Interviewer: The target is Ribonuclease 3 from Armatimonas: MPAFAKRWGFAPGSALLEQALTHRSAAPHPHSNERLEFLGDALLNVYVARLLMDALPDAAEGTLTLARASVVDRETQADAAQVLGVPELLRLDPGGQKMGLAQQTRLLSGAYEALVGALYQEAGEAVALAFVEATLAEPLQAVIQNPATKHPKSRLQEALQAQGRKKPEYRALDSGPQQEPVTVEVLCEGTLLGTGTGRALRAAERAAALDALAHLTDTPPGRML

The starting nanobody, numbered sequentially along its chain, is: EVQLVESGGGVVQPGGSLRLSCVASRIDISKNVMAWYRQTPGNQRDWLATIDFLGNAAYADSVKGRFTVSRDNAKNTVYLQMNSLRPEDTALYYCRDFQYGYWGQGTLVTVSS

Backbone model:
């Protein structure tokens, strides 16, 4: 039994915990996690909204909507799943395991939502809310401290759309020792817009988006939405 | 409804070769991960090979070097080329999609002297 599962009140041999950690490639409905993901998705949105309402009592609805979106996005959920050790716990088809598909954002975010749904059903709302607050503490703190700041990748996408251009594409320039730094280019329709580096892929992507934003003619650097 | 239909099974002598096909309908395999399994009577289905939508493949140790999985997205089809067949390869062979978990009906391969 994983340490987080005991901490948060999953019983030994919990069928709901097992289901939450079972991708549909490993077992069919009703033994796979997609129904728990469906429930957990709804609960996550409610719980994060409640936490933001309490933390930001004077924020306008538009600010709360943007803050919630950044906290519950798939990449944020996948990061939480990583911290919980989900890649090592997720049951997949053996080929998927060998190919490292347990590291994919969609699988990890789905499993995180399924864990929220499973914990709600096993231990109730108060425990599930506490689990969400604890496992998303860092992204929650970030948006509470800076609620008006949009994520740089979202800002770049919106700026390009305002110019009638397509979505940006990010590519890593894999180089050297594999650990650091990671270098990423951001392009729009094949045109290089910016570059960035970071200790991890997501940090490098954010840096590349910021670089691109600084160079757009219709969007001055440092302009906030 | 989604269908995965295997074909190409039959009787072959040890050391021989067969090529299995899995034709998908009402599911687009071009953005899917596809797998081959086999089953002998009284046993669980054993995983054999998986191919992702970029063409990368992984194999079980028991078939590595003898079996090759491939895909033809234009025909919505996945293949299993089986070489150097052994009597222990006798089984019902299934394909499966990773994303939704559908199974085919299976095709029988018999390897006997």
């Amino acid at each position: 039994m994983p340490a987080f599962a005991k901490r948060w009140g999953f019983a030994p041999g919990s069928a709901l915990l097992e289901q939450a950690l079972t991708h549909r490639s490993a077992a069919p409905h009703p033994h796979s996690n997609e129904r728990l993901e469906f429930l957990g998705d709804a609960l996550l949105n409610v719980y994060v909204a409640r936490l933001l309402m309490d933390a930001l009592p004077d924020a306008a609805e538009g600010t709360l909507t943007l803050a919630r979106a950044s906290v519950v996005d798939r990449e944020t959920q996948a990061d939480a799943a990583q911290v919980l050790g989900v890649p090592e716990l997720l049951r997949l088809d053996p080929g998927g395991q060998k190919m490292g598909l347990a590291q994919q954002t969609r699988l990890l975010s789905g499993a995180y939502e399924a864990l929220v749904g499973a914990l709600y059903q096993e231990a109730g709302e108060a425990v599930a809310l506490a689990f969400v607050e604890a496992t998303l503490a860092e992204p929650l703190q970030a948006v509470i401290q800076n609620p008006a700041t949009k994520h740089p990748k979202s800002r770049l996408q919106e700026a390009l759309q305002a110019q009638g251009r397509k979505k940006p594409e990010y590519r890593a320039l894999d180089s050297g020792p594999q650990q650091e730094p990671v270098t990423v280019e951001v392009l729009c329709e094949g045109t290089l817009l910016g570059t960035g580096t970071g200790r991890a892929l997501r940090a490098a992507e954010r840096a590349a988006a910021l670089d691109a934003l600084a160079h757009l003619t219709d969007t001055p650097p440092g302009r906030m939405l | 409804e989604v269908q995965l239909v295997e074909s190409g099974g039959g009787v072959v002598q040890p050391g021989g070769s067969l090529r299995l096909s899995c034709v998908a309908s009402r599911i687009d395999i071009s953005k899917n991960v596809m797998a081959w399994y086999r089953q002998t009577p009284g046993n669980q289905r054993d995983w054999l090979a998986t191919i992702d939508f970029l063409g990368n493949a992984a194999y079980a140790d028991s078939v590595k070097g003898r079996f090759t999985v491939s895909r033809d997205n234009a025909k919505n089809t996945v293949y299993l080329q089986m070489n150097s067949l052994r009597p222990e390869d006798t089984a019902l062979y299934y394909c499966r999609d990773f994303q939704y978990g559908y199974w085919g009906q299976g095709t029988l391969v018999t390897v006997s002297s």

Designer: Every structure and binding effect here is computed, not measured.

Interviewer: Categorise V to S at binder position 33: affinity-enhancing, reducing or neutral?

Designer: Predicted to be affinity-reducing. V33, in CDR1, rests against target L101, and the mutant has no reliable pose. Polar serine probably makes a poor partner for leucine.

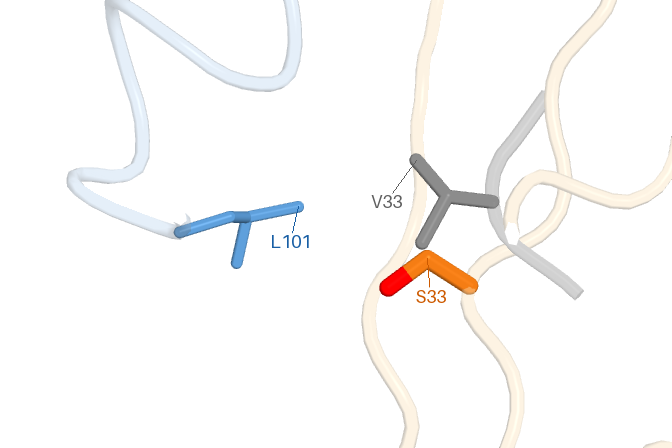
V to S at 33 beside target L101, with old side chains gray, new ones orange and target residues blue. These views use one predicted model apiece and draw its polar contacts as dashes; only those that persist from model to model count as bonds in the text.

Interviewer: Would I regret ordering Q to V at position 99?

Designer: Probably; predicted binding gets worse. Q99, in CDR3, hydrogen-bonds to target R24 through its backbone. Valine keeps that backbone yet yields no dependable pose, so the contact doesn't explain the loss.

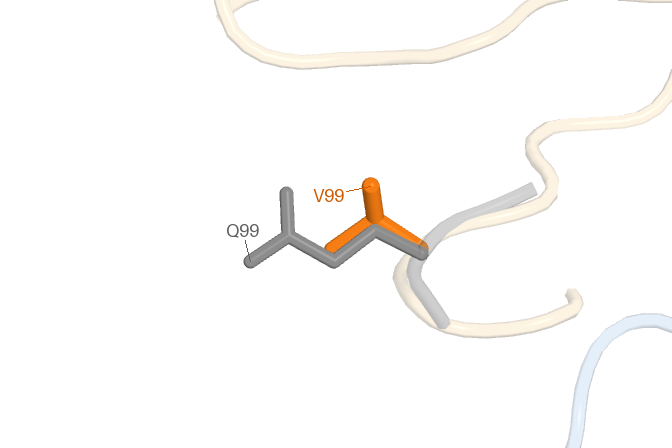
Q to V at 99, overlaid on the working design's pose.

Interviewer: Which way does binding move with T to S at 50 plus A to L at 58?

Designer: Downward, in the prediction. In CDR2, T50 hydrogen-bonds to target D93 and touches G95 and M99, while A58 meets target K98 and M99. The mutant's placement is uncertain, and either mutation could be responsible.

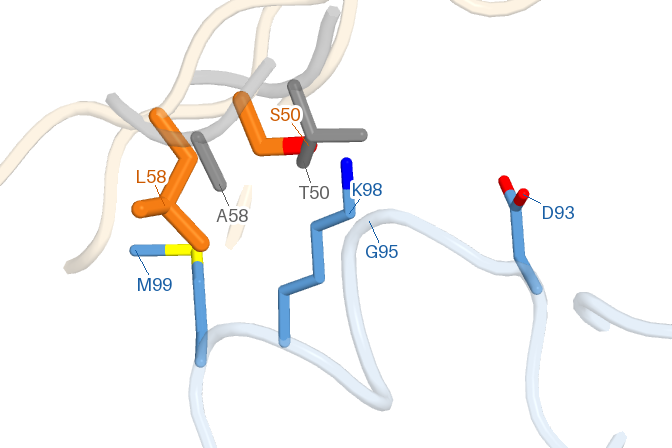
T to S at 50 and A to L at 58, with target D93, G95, K98 and M99.

Interviewer: Is D to N at 52 with L to G at 54 likely to gain or lose affinity?

Designer: It is predicted to lose affinity. D52 lies against target M99, while L54 has no consistent partner. No clear pose emerges; the lost charge or a looser CDR2 might be why.

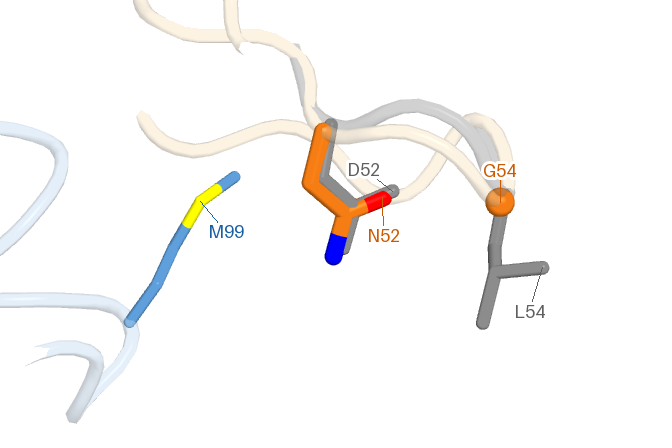
D to N at 52 and L to G at 54, overlaid on the working pose near target M99.

Interviewer: How would you categorise T to E at 50?

Designer: Affinity-reducing, as modelled, with no settled pose. Glutamate would put a negative charge where threonine bonds to target D93, so repulsion is plausible.

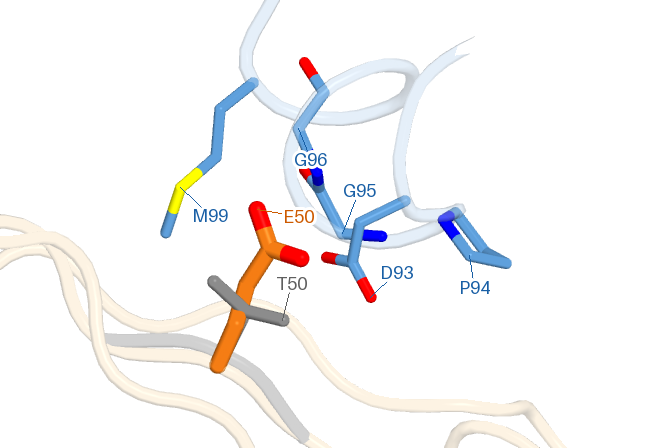
T to E at 50, overlaid on the working pose beside target D93 to G96 and M99.

Interviewer: Would I regret A to Q at 58 with Y to W at 59?

Designer: Probably; computed binding weakens. Binder A58 touches target K98, and Y59's backbone hydrogen-bonds to it. Both side chains grow and the pose becomes doubtful, perhaps through crowding, though their effects can't be separated.

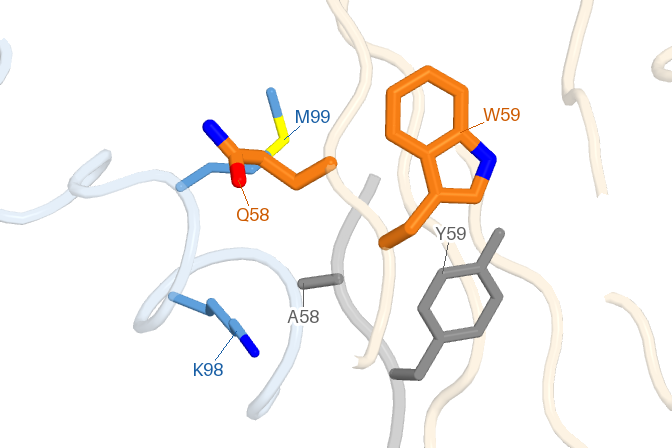
A to Q at 58 and Y to W at 59, with target K98 and M99.

Interviewer: Where does binding go with G to S at 101?

Designer: Predicted binding stays about flat. Binder G101 only grazes target R24, whereas serine hydrogen-bonds to its backbone. Meanwhile binder T50 loses its bond to target D93, so the changes may cancel. The working design is still the starting one.

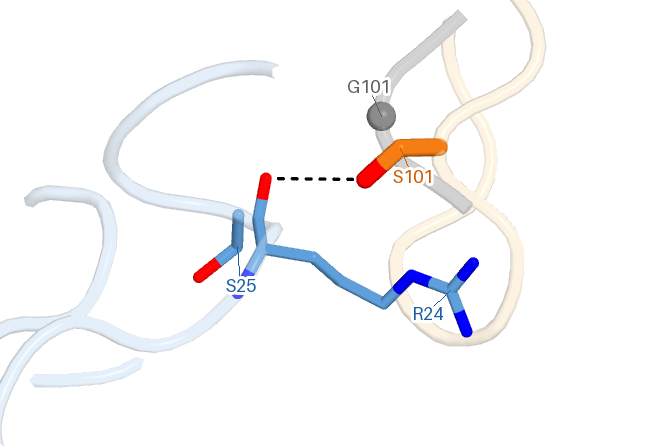
G to S at 101, with target R24 and S25.

Interviewer: Assess R to S at 96 together with F to L at 98.

Designer: Expect a loss of affinity. In CDR3, R96 hydrogen-bonds to the backbone of target R24 and S25, and F98 nestles among target H23, S25, L92, D93, L101 and L107. The shorter pair may not reach those partners, and no trustworthy pose results.

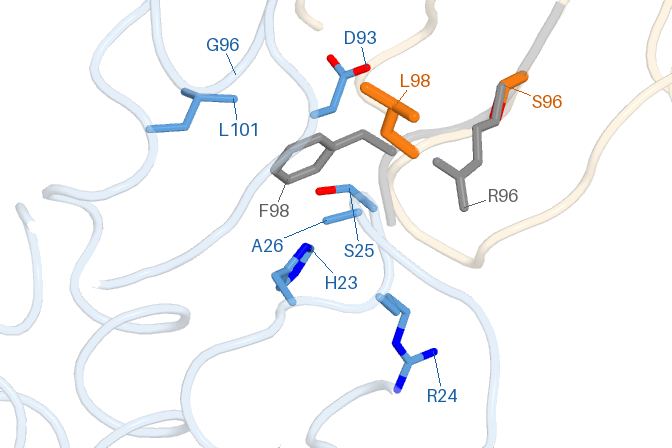
R to S at 96 and F to L at 98, overlaid on the working pose near target H23 to A26, D93, G96 and L101.

Interviewer: Which category fits T to M at 50?

Designer: Affinity-reducing, by prediction, and the placement is unresolved. Methionine is uncharged, so repulsion can't be the whole story here. Threonine's compact shape may suit the space beside target G95 and M99.

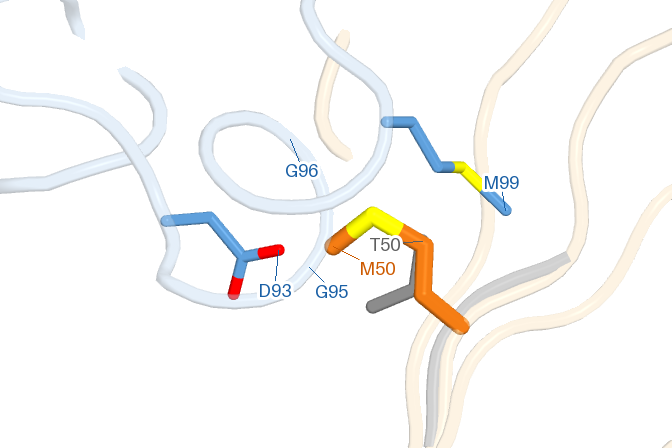
T to M at 50, overlaid on the working pose beside target D93, G95, G96 and M99.

Interviewer: Is D to G at 52 an order I'd regret?

Designer: Probably; modelled binding declines, without a firm pose. Glycine removes the side chain that meets target M99 and may also loosen the loop.

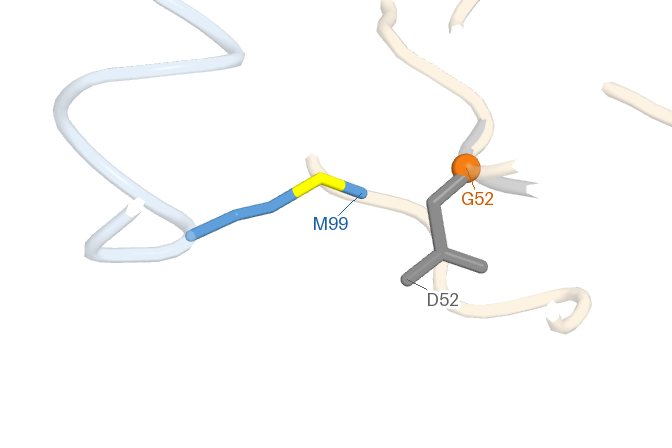
D to G at 52, overlaid on the working pose near target M99.

Interviewer: Which direction for A to S at 58 plus Q to S at 99?

Designer: Downward, computationally. Serine adds polarity against target K98 and M99, and shortens the binder residue beside target R24. The pose is unreliable, and neither mutation can be singled out.

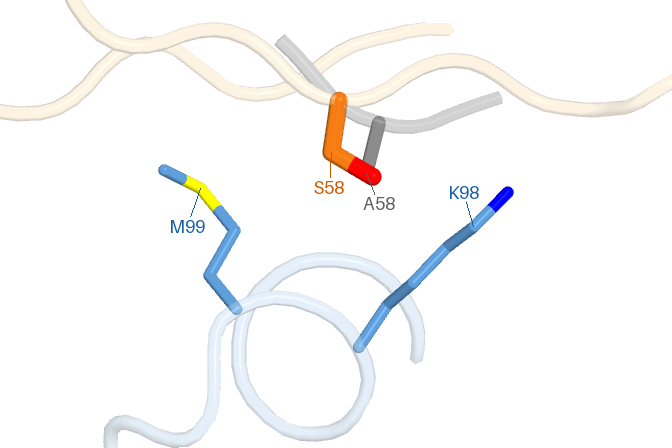
A to S at 58, with target K98 and M99.

Interviewer: Is Q to D at 99 likely to gain or lose affinity?

Designer: A large gain is predicted. Where glutamine offers a backbone bond to target R24, aspartate adds a salt bridge to target R106, suggesting that negative charge is what helps. Binder D61 also pairs with target K98, and F98 reaches target G96, although T50 loses target D93 and G95. This becomes the working design.

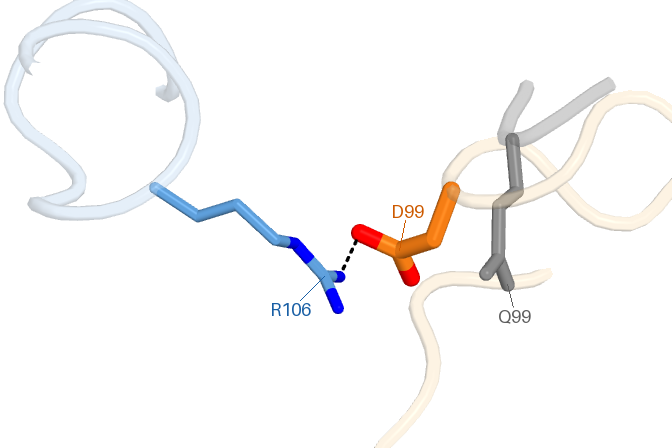
Q to D at 99, with target R106.

Interviewer: Categorise F to P at 53 with A to V at 58.

Designer: Predicted to be affinity-enhancing, and both carry forward. Neither residue at 53 holds a steady contact. Valine keeps alanine's contacts with target K98 and M99 and adds G95, which binder T50 also regains. A modestly larger nonpolar group may fit more snugly, but proline could contribute by shaping the loop.

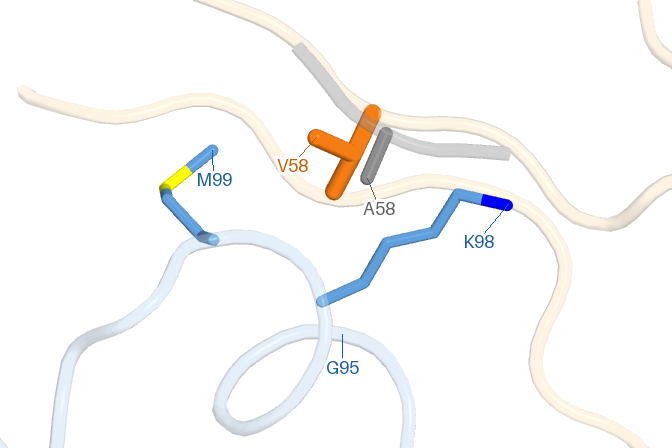
A to V at 58, with target G95, K98 and M99.

Interviewer: Would I regret F to Y at 98?

Designer: Probably; predicted binding gets much worse. Tyrosine gains a hydrogen bond to target S25 but loses phenylalanine's contacts with target D93 and L107. The binder also loses D61's salt bridge, R96's bond to target S25 and T50's contact with target G95. The extra hydroxyl seems to unseat the ring and disturb the wider interface.

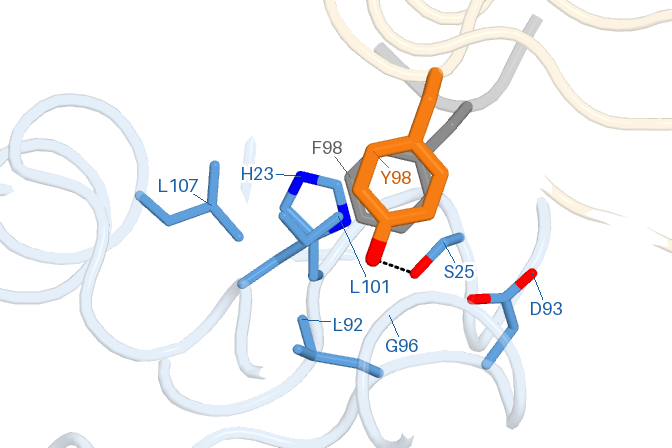
F to Y at 98, with target H23, S25, L92, D93, G96, L101 and L107.

Interviewer: How does binding move with I to M at 51 and D to F at 52?

Designer: Sharply downward, as modelled. I51 just brushes target M99, while D52 sits against it. No convincing pose remains; the ring may crowd that spot, though methionine could share the blame.

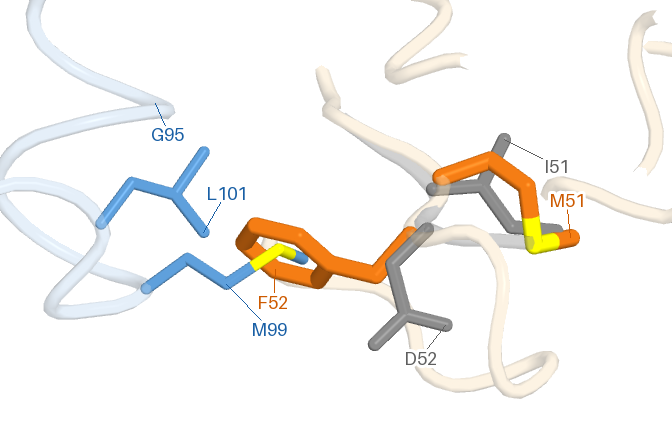
I to M at 51 and D to F at 52, overlaid on the working pose near target G95, M99 and L101.

Interviewer: Assess V to F at 33 with T to V at 50.

Designer: Expect a large loss of affinity, with no assured pose. Phenylalanine adds bulk against target L101, and valine removes a hydroxyl near target G95 and M99. Either could matter.

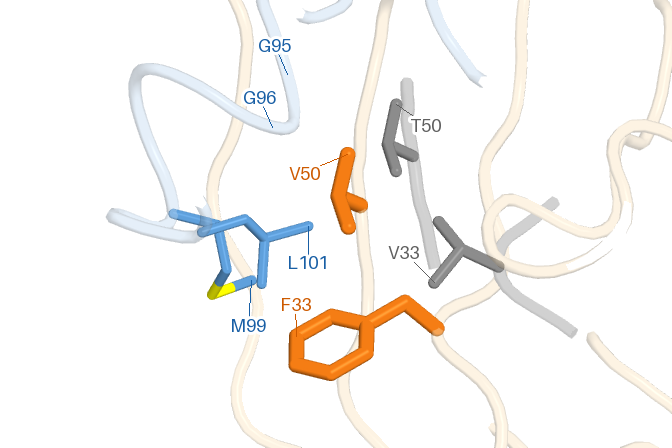
V to F at 33 and T to V at 50, with target G95, G96, M99 and L101.

Interviewer: Which design comes out best overall?

Designer: The one with F to P at 53, A to V at 58 and Q to D at 99, predicted to bind far better than the start, with a confidently modelled interface: EVQLVESGGGVVQPGGSLRLSCVASRIDISKNVMAWYRQTPGNQRDWLATIDPLGNAVYADSVKGRFTVSRDNAKNTVYLQMNSLRPEDTALYYCRDFDYGYWGQGTLVTVSS

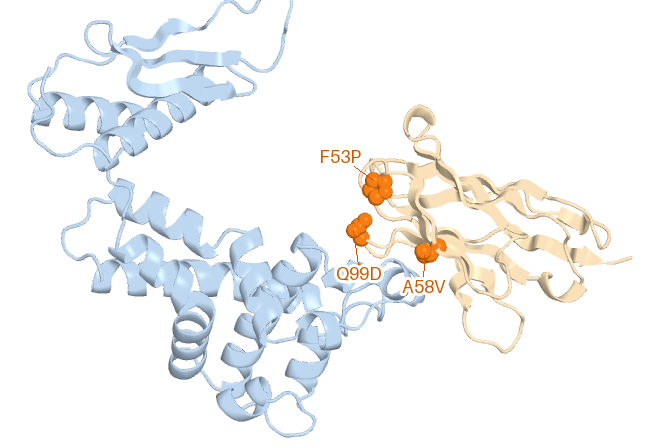
The final complex, target pale blue and binder pale orange, with mutated side chains as orange spheres.

Interviewer: So what does this target want from a binder?

Designer: The predictions favor acidic binder residues facing its basic ones: D99 for target R106, and D61 for K98. They favor phenylalanine at 98, between target H23, L101 and L107, and compact side chains against the target's G95 to L101 stretch: V33, T50, D52 and V58, the last tested only alongside P53.

Binder W47 supplies further packing. Hydrogen bonds join binder Y37 to target D93, Y59's backbone to K98, and R96 and the backbones of D99 and Y100 to the R24 loop.

The predictions argue against tyrosine at 98, serine at 33, valine at 99, and the replacements tried at 50 and 52. An added hydrogen bond is no guarantee of progress when it costs existing contacts.